Pairing with an exposed strand of the acyl-CoA thioester hydrolase YbgC

The edge of a β-sheet offers backbone hydrogen bonds that almost any extended chain could satisfy. A selective partner must also match the mixed polar and nonpolar side chains around it. That is the problem posed here by YbgC, an acyl-CoA thioester hydrolase from the PVC group of bacteria, to a 91-residue minibinder. All structures and binding outcomes below are computational estimates, and none has been measured.

Target sequence: MSETPLASCKTVIRVRYCETDAMSYLHHANFFNYFEIGRTELFRQQGGNYRTMEERGFFLVVVHIECDYKSPGRYDDELTLETRLARQTPAKLEHEYTVMRGETLIAKGKSTLACVDRTGQVQRLTDEILFGDRLSKSRV

Starting binder: HRREREVRLVLVPFFRNDEGEEVFLLLIIEIVRDDDGDVSVTIDVLIVVVRFDEDGEPEIERFVFFDEDDEAFIPTPEEARELVREYRRRR

Computed backbone of the complex, before any changes:
Amino acid sequence: MSETPLASCKTVIRVRYCETDAMSYLHHANFFNYFEIGRTELFRQQGGNYRTMEERGFFLVVVHIECDYKSPGRYDDELTLETRLARQTPAKLEHEYTVMRGETLIAKGKSTLACVDRTGQVQRLTDEILFGDRLSKSRV
Amino acid sequence: HRREREVRLVLVPFFRNDEGEEVFLLLIIEIVRDDDGDVSVTIDVLIVVVRFDEDGEPEIERFVFFDEDDEAFIPTPEEARELVREYRRRR
């Protein structure tokens, strides 16, 4: 088991009032939105771009995501999300997430992404599929 | 000590391909609450490819699975059709 991630980034998130409804699954679901922000930014830092990948007909789909909630976040808290690419195989991208308020652990999570085409057929995660935009001079 | 476990299935549209098939994500959501108040949420995802016949009735073309440990949560084709019908009624 490797403790060094393949890539990582940190994202600062300010908790908004609408995100703090502790009575509903919407509150818990906000962390999955935070995780998406983090892995999208990490992919961009690695030279990828989800929008242009999708324009080429390839979609990264979350096939597993989990979150362990340790402490509540509060309105106007400043959270640090660390997003780590923990493992990459021809079939899957695996990310890990840690959400901190200062030294307080708020939540931890994991996700697994797979690639499908426009027909819903699973595709291998090749450098061309992930980073073909960098290898081509496509323009928006 | 009691652990509370809830499992929920949610169908989310993904896209419609050029062949007239609709591709859905079927989310299998598990929520576990332990005695200490800790909450864990796990979501596993299947892909469900659907074609509607001339009467608008859904036919399940295929499932795509990514983790065989989720087999206990995989709906039967008829359960999947009912989820699709319910999604359409809420539209």

The binder's third strand pairs with the target's backbone from V63 to Y69. Each round alters the best design so far, called the parent, and is compared with it. Changes always refer to binder residues.

Round 1. R33F replaces an arginine on the second strand that has no lasting contact with the target. The change is predicted to be neutral, and the parent stays. Phenylalanine finds no partner either, which probably explains why the lost charge matters little.

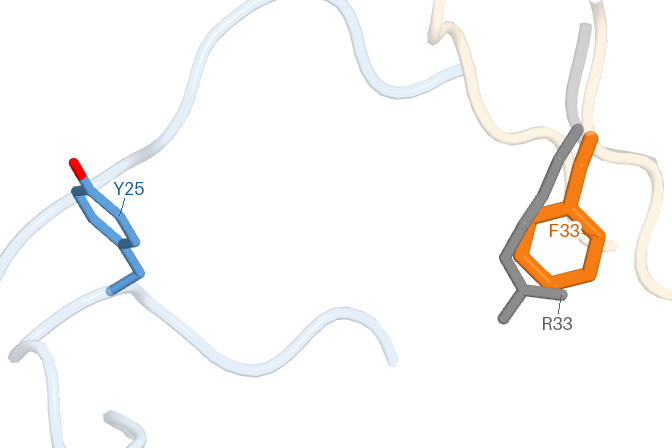
R33F near target Y25, with the old side chain gray, the new one orange and target residues blue. Only one of the repeated predictions is pictured each time, with dashes for its possible hydrogen bonds; the description keeps to bonds found in a majority of the models.

Round 2. F66Y adds a hydroxyl to a loop residue that rests on target V63, A114, V116 and V122 and hydrogen-bonds through its backbone to target K92. The variant ranks about level with the parent, which is kept. Tyrosine retains only V63 and A114, suggesting that the other contacts are dispensable.

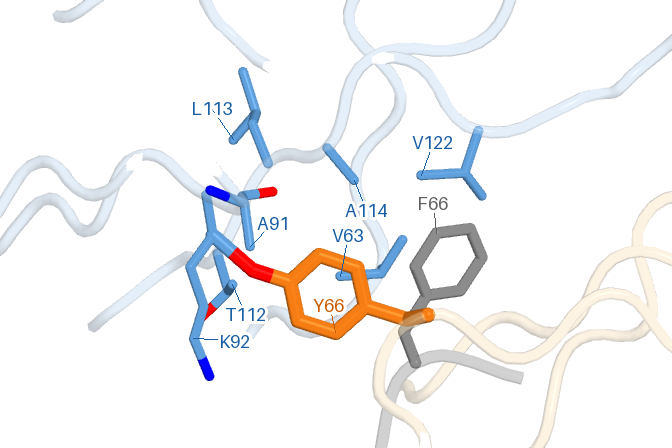
F66Y among target residues including V63, K92, A114 and V122.

Round 3. S40F and V41L alter the pairing strand, and R62L the fourth strand. S40 hydrogen-bonds to target D68, V41 lies against target F32 and Y69, and R62 bonds to the backbone of target T119. The set is predicted to be deleterious and is dropped. L41 keeps valine's partners, F40 lies across target E66 to D68, and L62 loses contact. In the binder's loop, F65 displaces F66 from target V63 and A114. The forfeited hydrogen bonds are a plausible cost, though no change is tested alone.

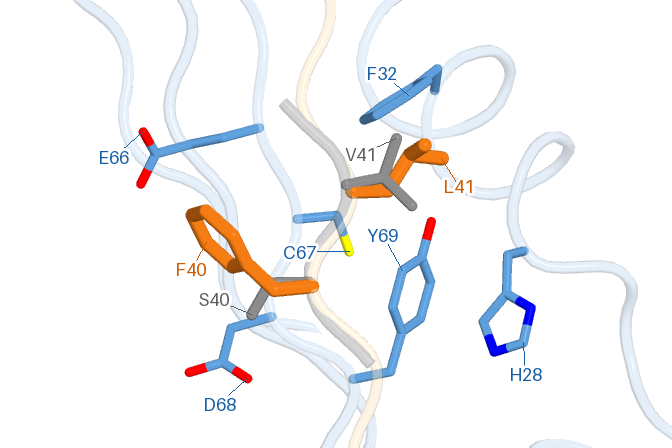
V41L and S40F beside target H28, F32 and E66 to Y69.

Round 4. F66I removes the loop's ring from its patch of target V63, A114, V116 and V122. The predicted effect is negligible, so the parent stands. Isoleucine makes no persistent contact here, a further sign that the ring contributes little.

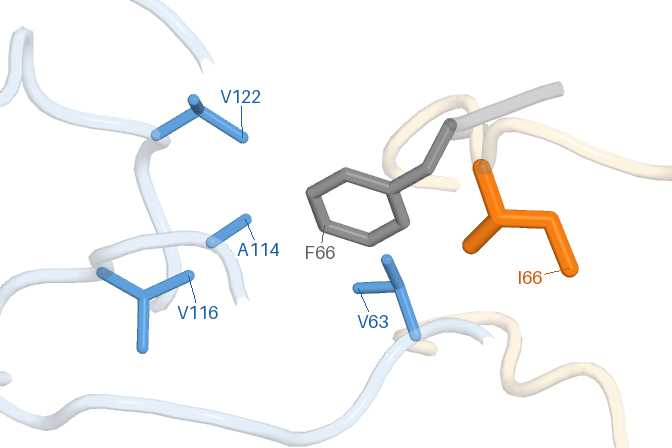
F66I with target V63, A114, V116 and V122.

Round 5. E6K, F15Y and I43A come together. On the first strand, E6 is free of the target and F15 touches target R118; on the pairing strand, I43 meets target F32 and I65. The variant ranks lower and is discarded. K6 remains free and Y15 still touches R118, but A43 keeps only the backbone bond to I65. Lost nonpolar packing is the likeliest cause, although the other changes may share the blame.

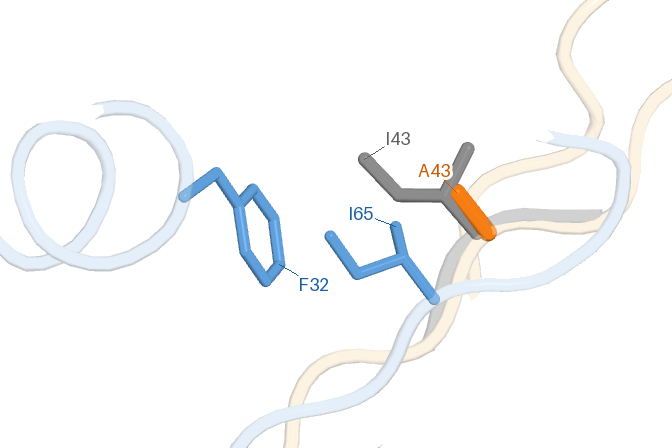
I43A opposite target F32 and I65.

Round 6. E21I, E59T and D67E affect the second strand, fourth strand and loop, at positions with no steady hold on the target. Together they are predicted to be beneficial, and the variant becomes the parent. E67 only grazes target K92, while I21 and T59 remain unengaged. Binder V23 now reaches target T119 and G120, and F66 loses its bond to K92. These small shifts do not clearly explain the gain.

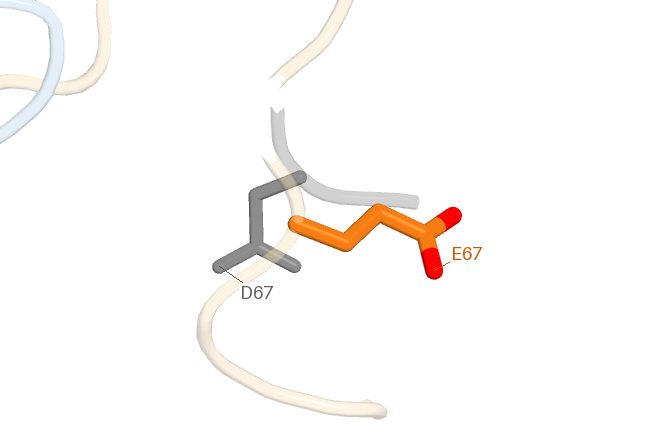
D67E, with no target residue near enough to be drawn.

Round 7. V41I and T42I modify neighbors on the pairing strand, whose side chains in this parent touch target F32 and E66, respectively. The pair is predicted to stabilize the complex and is carried forward. I41 spans target H28, F32 and Y69 while keeping its backbone bond to target C67, and I42 stays against E66. Isoleucine preserves the β-branching that suits a strand, and its extra carbon may fill the aromatic recess better. The two contributions cannot be separated.

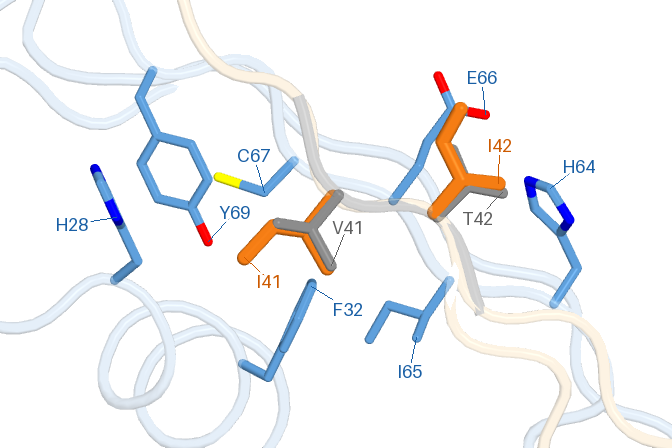
V41I and T42I with target residues including H28, F32, E66 and Y69.

Round 8. I21V shortens a side chain that has no target partner. I41F and I43F put rings where the isoleucines meet target H28, F32 and Y69, and target F32 and I65, respectively. This design ranks far lower and is set aside. V21 makes no contact and F41 keeps the same neighbors, but F43 loses F32. The backbone bonds survive, so the likely trouble is that two rigid rings fit poorly side by side.

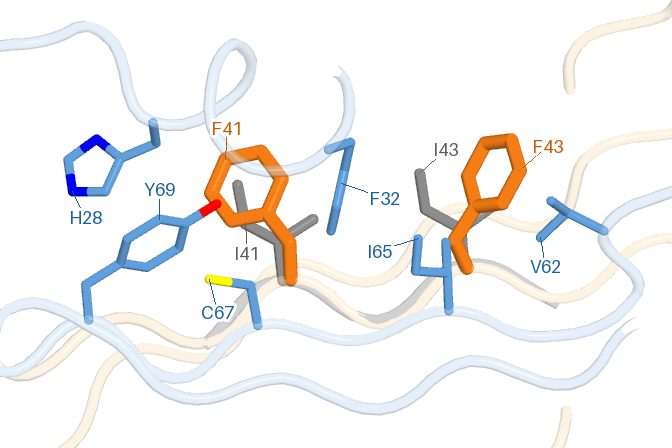
I41F and I43F facing target residues including H28, F32, I65 and Y69.

Round 9. F15R replaces the ring lying on target R118, and I21H alters the unengaged second-strand position. The combination is predicted to destabilize the complex, leaving the parent in place. R15 touches target F59 and R118, H21 touches nothing steadily, and binder V23 leaves target G120. Placing one arginine beside another may bring charge repulsion.

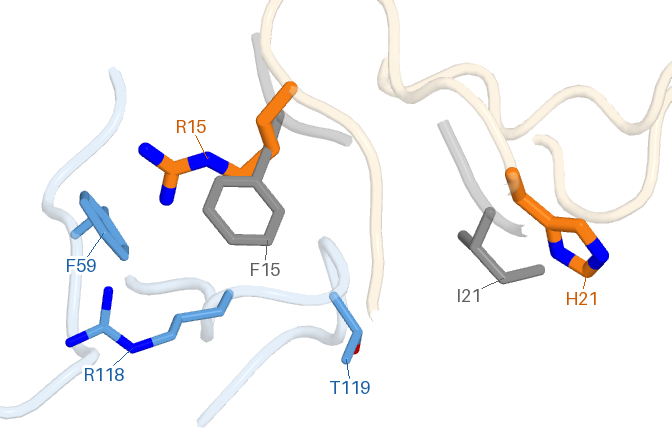
F15R and I21H near target F59, R118 and T119.

Round 10. E4T and P75M change noncontacting residues on the first and fifth strands. They accompany F66I, where the ring now covers target V63, K92, A114 and V122 and the backbone again bonds to K92. The trio ranks higher and is adopted. T4 and M75 make no contact, and I66 only brushes the patch. Elsewhere, binder F15 gains target V116, N17 bonds to the backbone of target R118, and I21 reaches target T119. Since F66I alone was neutral in an earlier parent, the benefit may be an indirect adjustment of the fit.

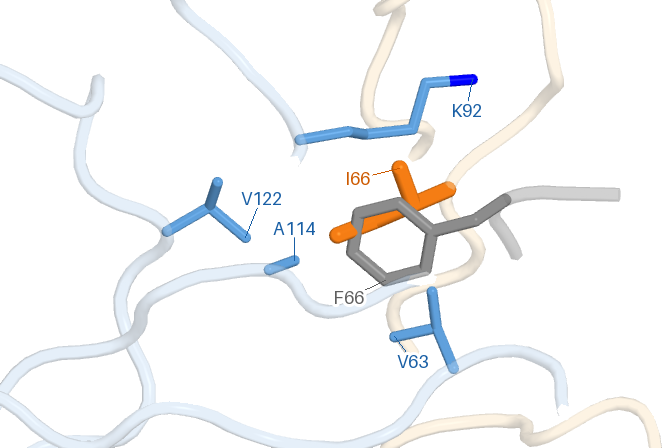
F66I beside target V63, K92, A114 and V122.

Round 11. D44L replaces the pairing-strand aspartate that hydrogen-bonds to target H64. This single change is predicted to be deleterious and is not kept. Leucine merely skims target V63, and binder E67 loses a backbone bond to target K92. The position appears to need a polar partner for the histidine.

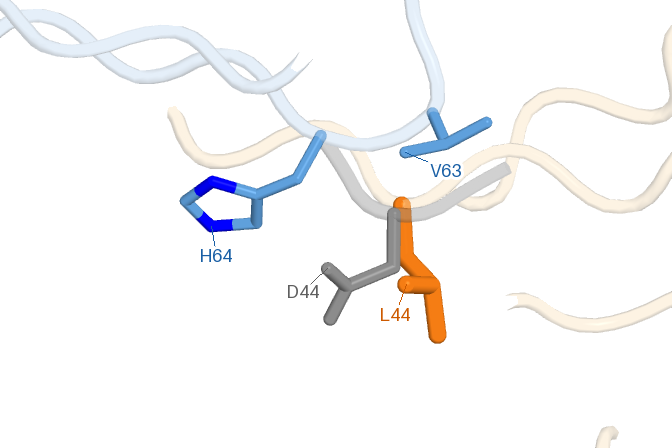
D44L next to target V63 and H64.

Round 12. D18V alters a loop residue without target contacts, while S40T and V45A alter the pairing strand. S40 bonds to target D68, and V45 nestles against target V62 and V63. The result ranks below the parent, which is retained. V18 gains target R118 and T40 preserves the hydrogen bond, but A45 no longer reaches V62. That loss, with alanine's weaker preference for strands, may account for the decline.

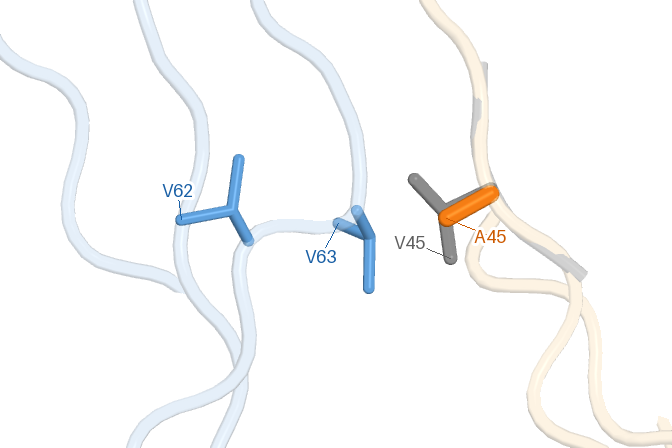
V45A opposite target V62 and V63.

Round 13. L25W enlarges a second-strand residue resting on target V61, and V39L lengthens a pairing-strand residue lying against target Y69. The changes are predicted to destabilize the complex strongly and are abandoned. Both residues keep their partners, and L39 adds target H28. However, binder F15, N17 and I21 lose their contacts with target V116, R118 and T119, respectively. The added bulk may push this flank of the binder away.

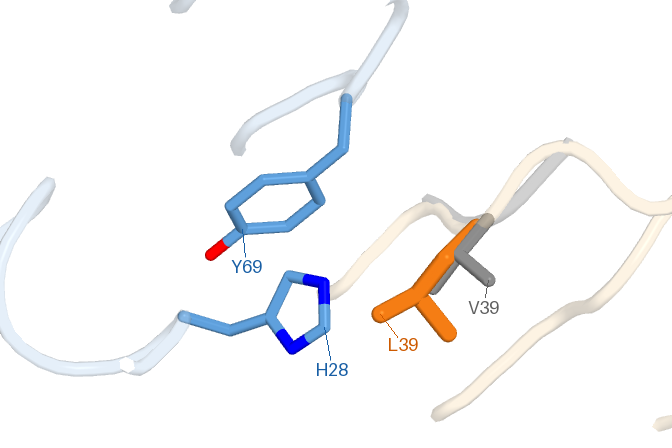
V39L with target H28 and Y69.

Round 14. R62P removes the fourth-strand arginine that bonds to the backbone of target T119. The parent ranks higher than this variant and stays. Proline makes no steady contact, and binder F15 slips off target V116. Proline can disrupt a strand, but leucine here also lost the bond in a lower-ranking design, so the arginine itself probably matters.

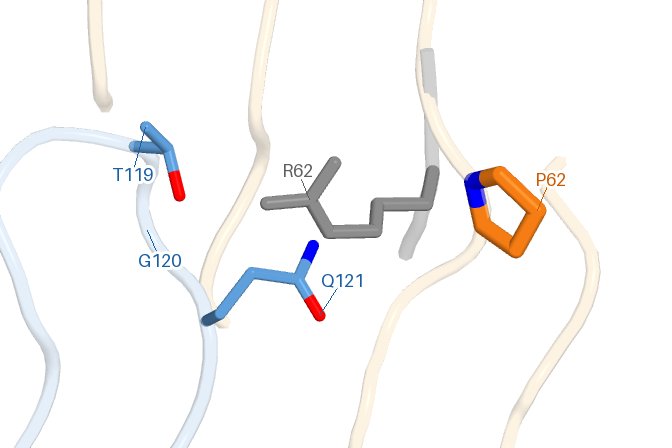
R62P near target T119, G120 and Q121.

Round 15. E68N removes a charge from a loop residue whose backbone bonds to target K92. The change is predicted to be beneficial and enters the parent. N68 only lightly touches target A91 and K92, but binder D69 gains a salt bridge to target R87 and a backbone hydrogen bond to target T89. Binder D70 gives up target A91 and its salt bridge to K92. The acidic loop seems to settle into a better arrangement.

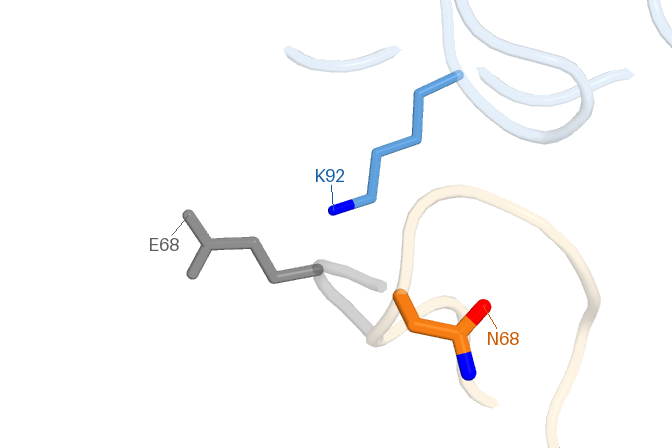
E68N beside target K92.

Round 16. F15Y, I41V and I47M are combined. F15 contacts target F59, V116 and R118; I41 contacts target H28, F32 and Y69; and I47, on the pairing strand, grazes target V63 and V116. The set is predicted to be strongly deleterious and is rejected. M47 settles on target V116 and G120, but Y15 loses V116, V41 loses H28, and binder N17 releases R118. Poorer packing at both ends of the interface may be responsible, with no single change isolated.

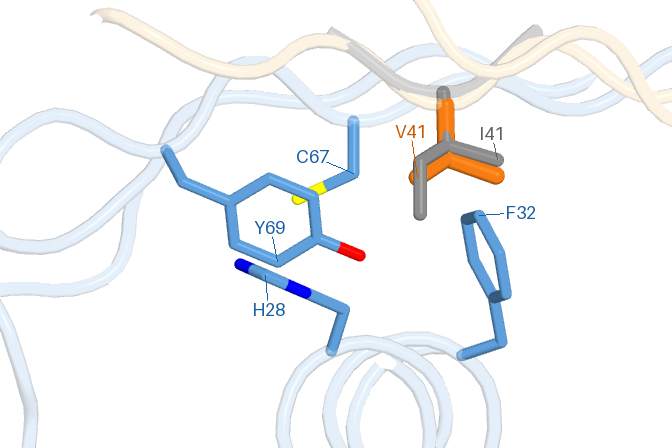
I41V with target H28, F32, C67 and Y69.

The best design is that of round 15, which ranks far above the start and has a confidently predicted interface. It carries E4T, E21I, V41I, T42I, E59T, F66I, D67E, E68N and P75M.

Final binder: HRRTREVRLVLVPFFRNDEGIEVFLLLIIEIVRDDDGDVSIIIDVLIVVVRFDEDGEPTIERFVFIENDDEAFIMTPEEARELVREYRRRR

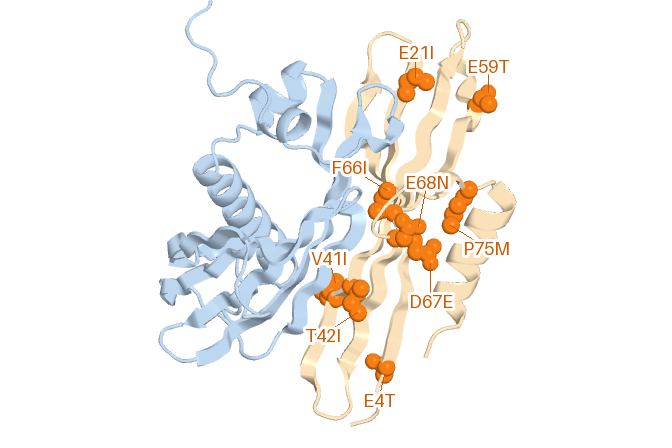
The final complex, with the target pale blue, the binder pale orange and side chains that differ from the start as orange spheres.

The predictions favor a strand whose residues 39, 41, 43 and 45 pair with target Y69, C67, I65 and V63. These positions suit β-branched aliphatic side chains: valine at 39 and 45, and isoleucine at 41 and 43 against target F32. The opposite face accepts isoleucine at 42 but favors polar partners, a hydroxyl at 40 for target D68 and aspartate at 44 for target H64.

On the flanks, the favored design places F14, F15 and L25 on the surface formed by target F59, V61 and V116, with N17 and R62 bonding to the backbone of target R118 and T119. Its loop needs no ring at 66, and does better with asparagine at 68, leaving D69 to engage target R87 and K92. The clearest things to avoid are leucine at 44 and proline at 62. Evidence from combined changes also argues against alanine at 43 or 45, rings at 41 and 43, extra bulk at 25 and 39, and arginine or tyrosine at 15.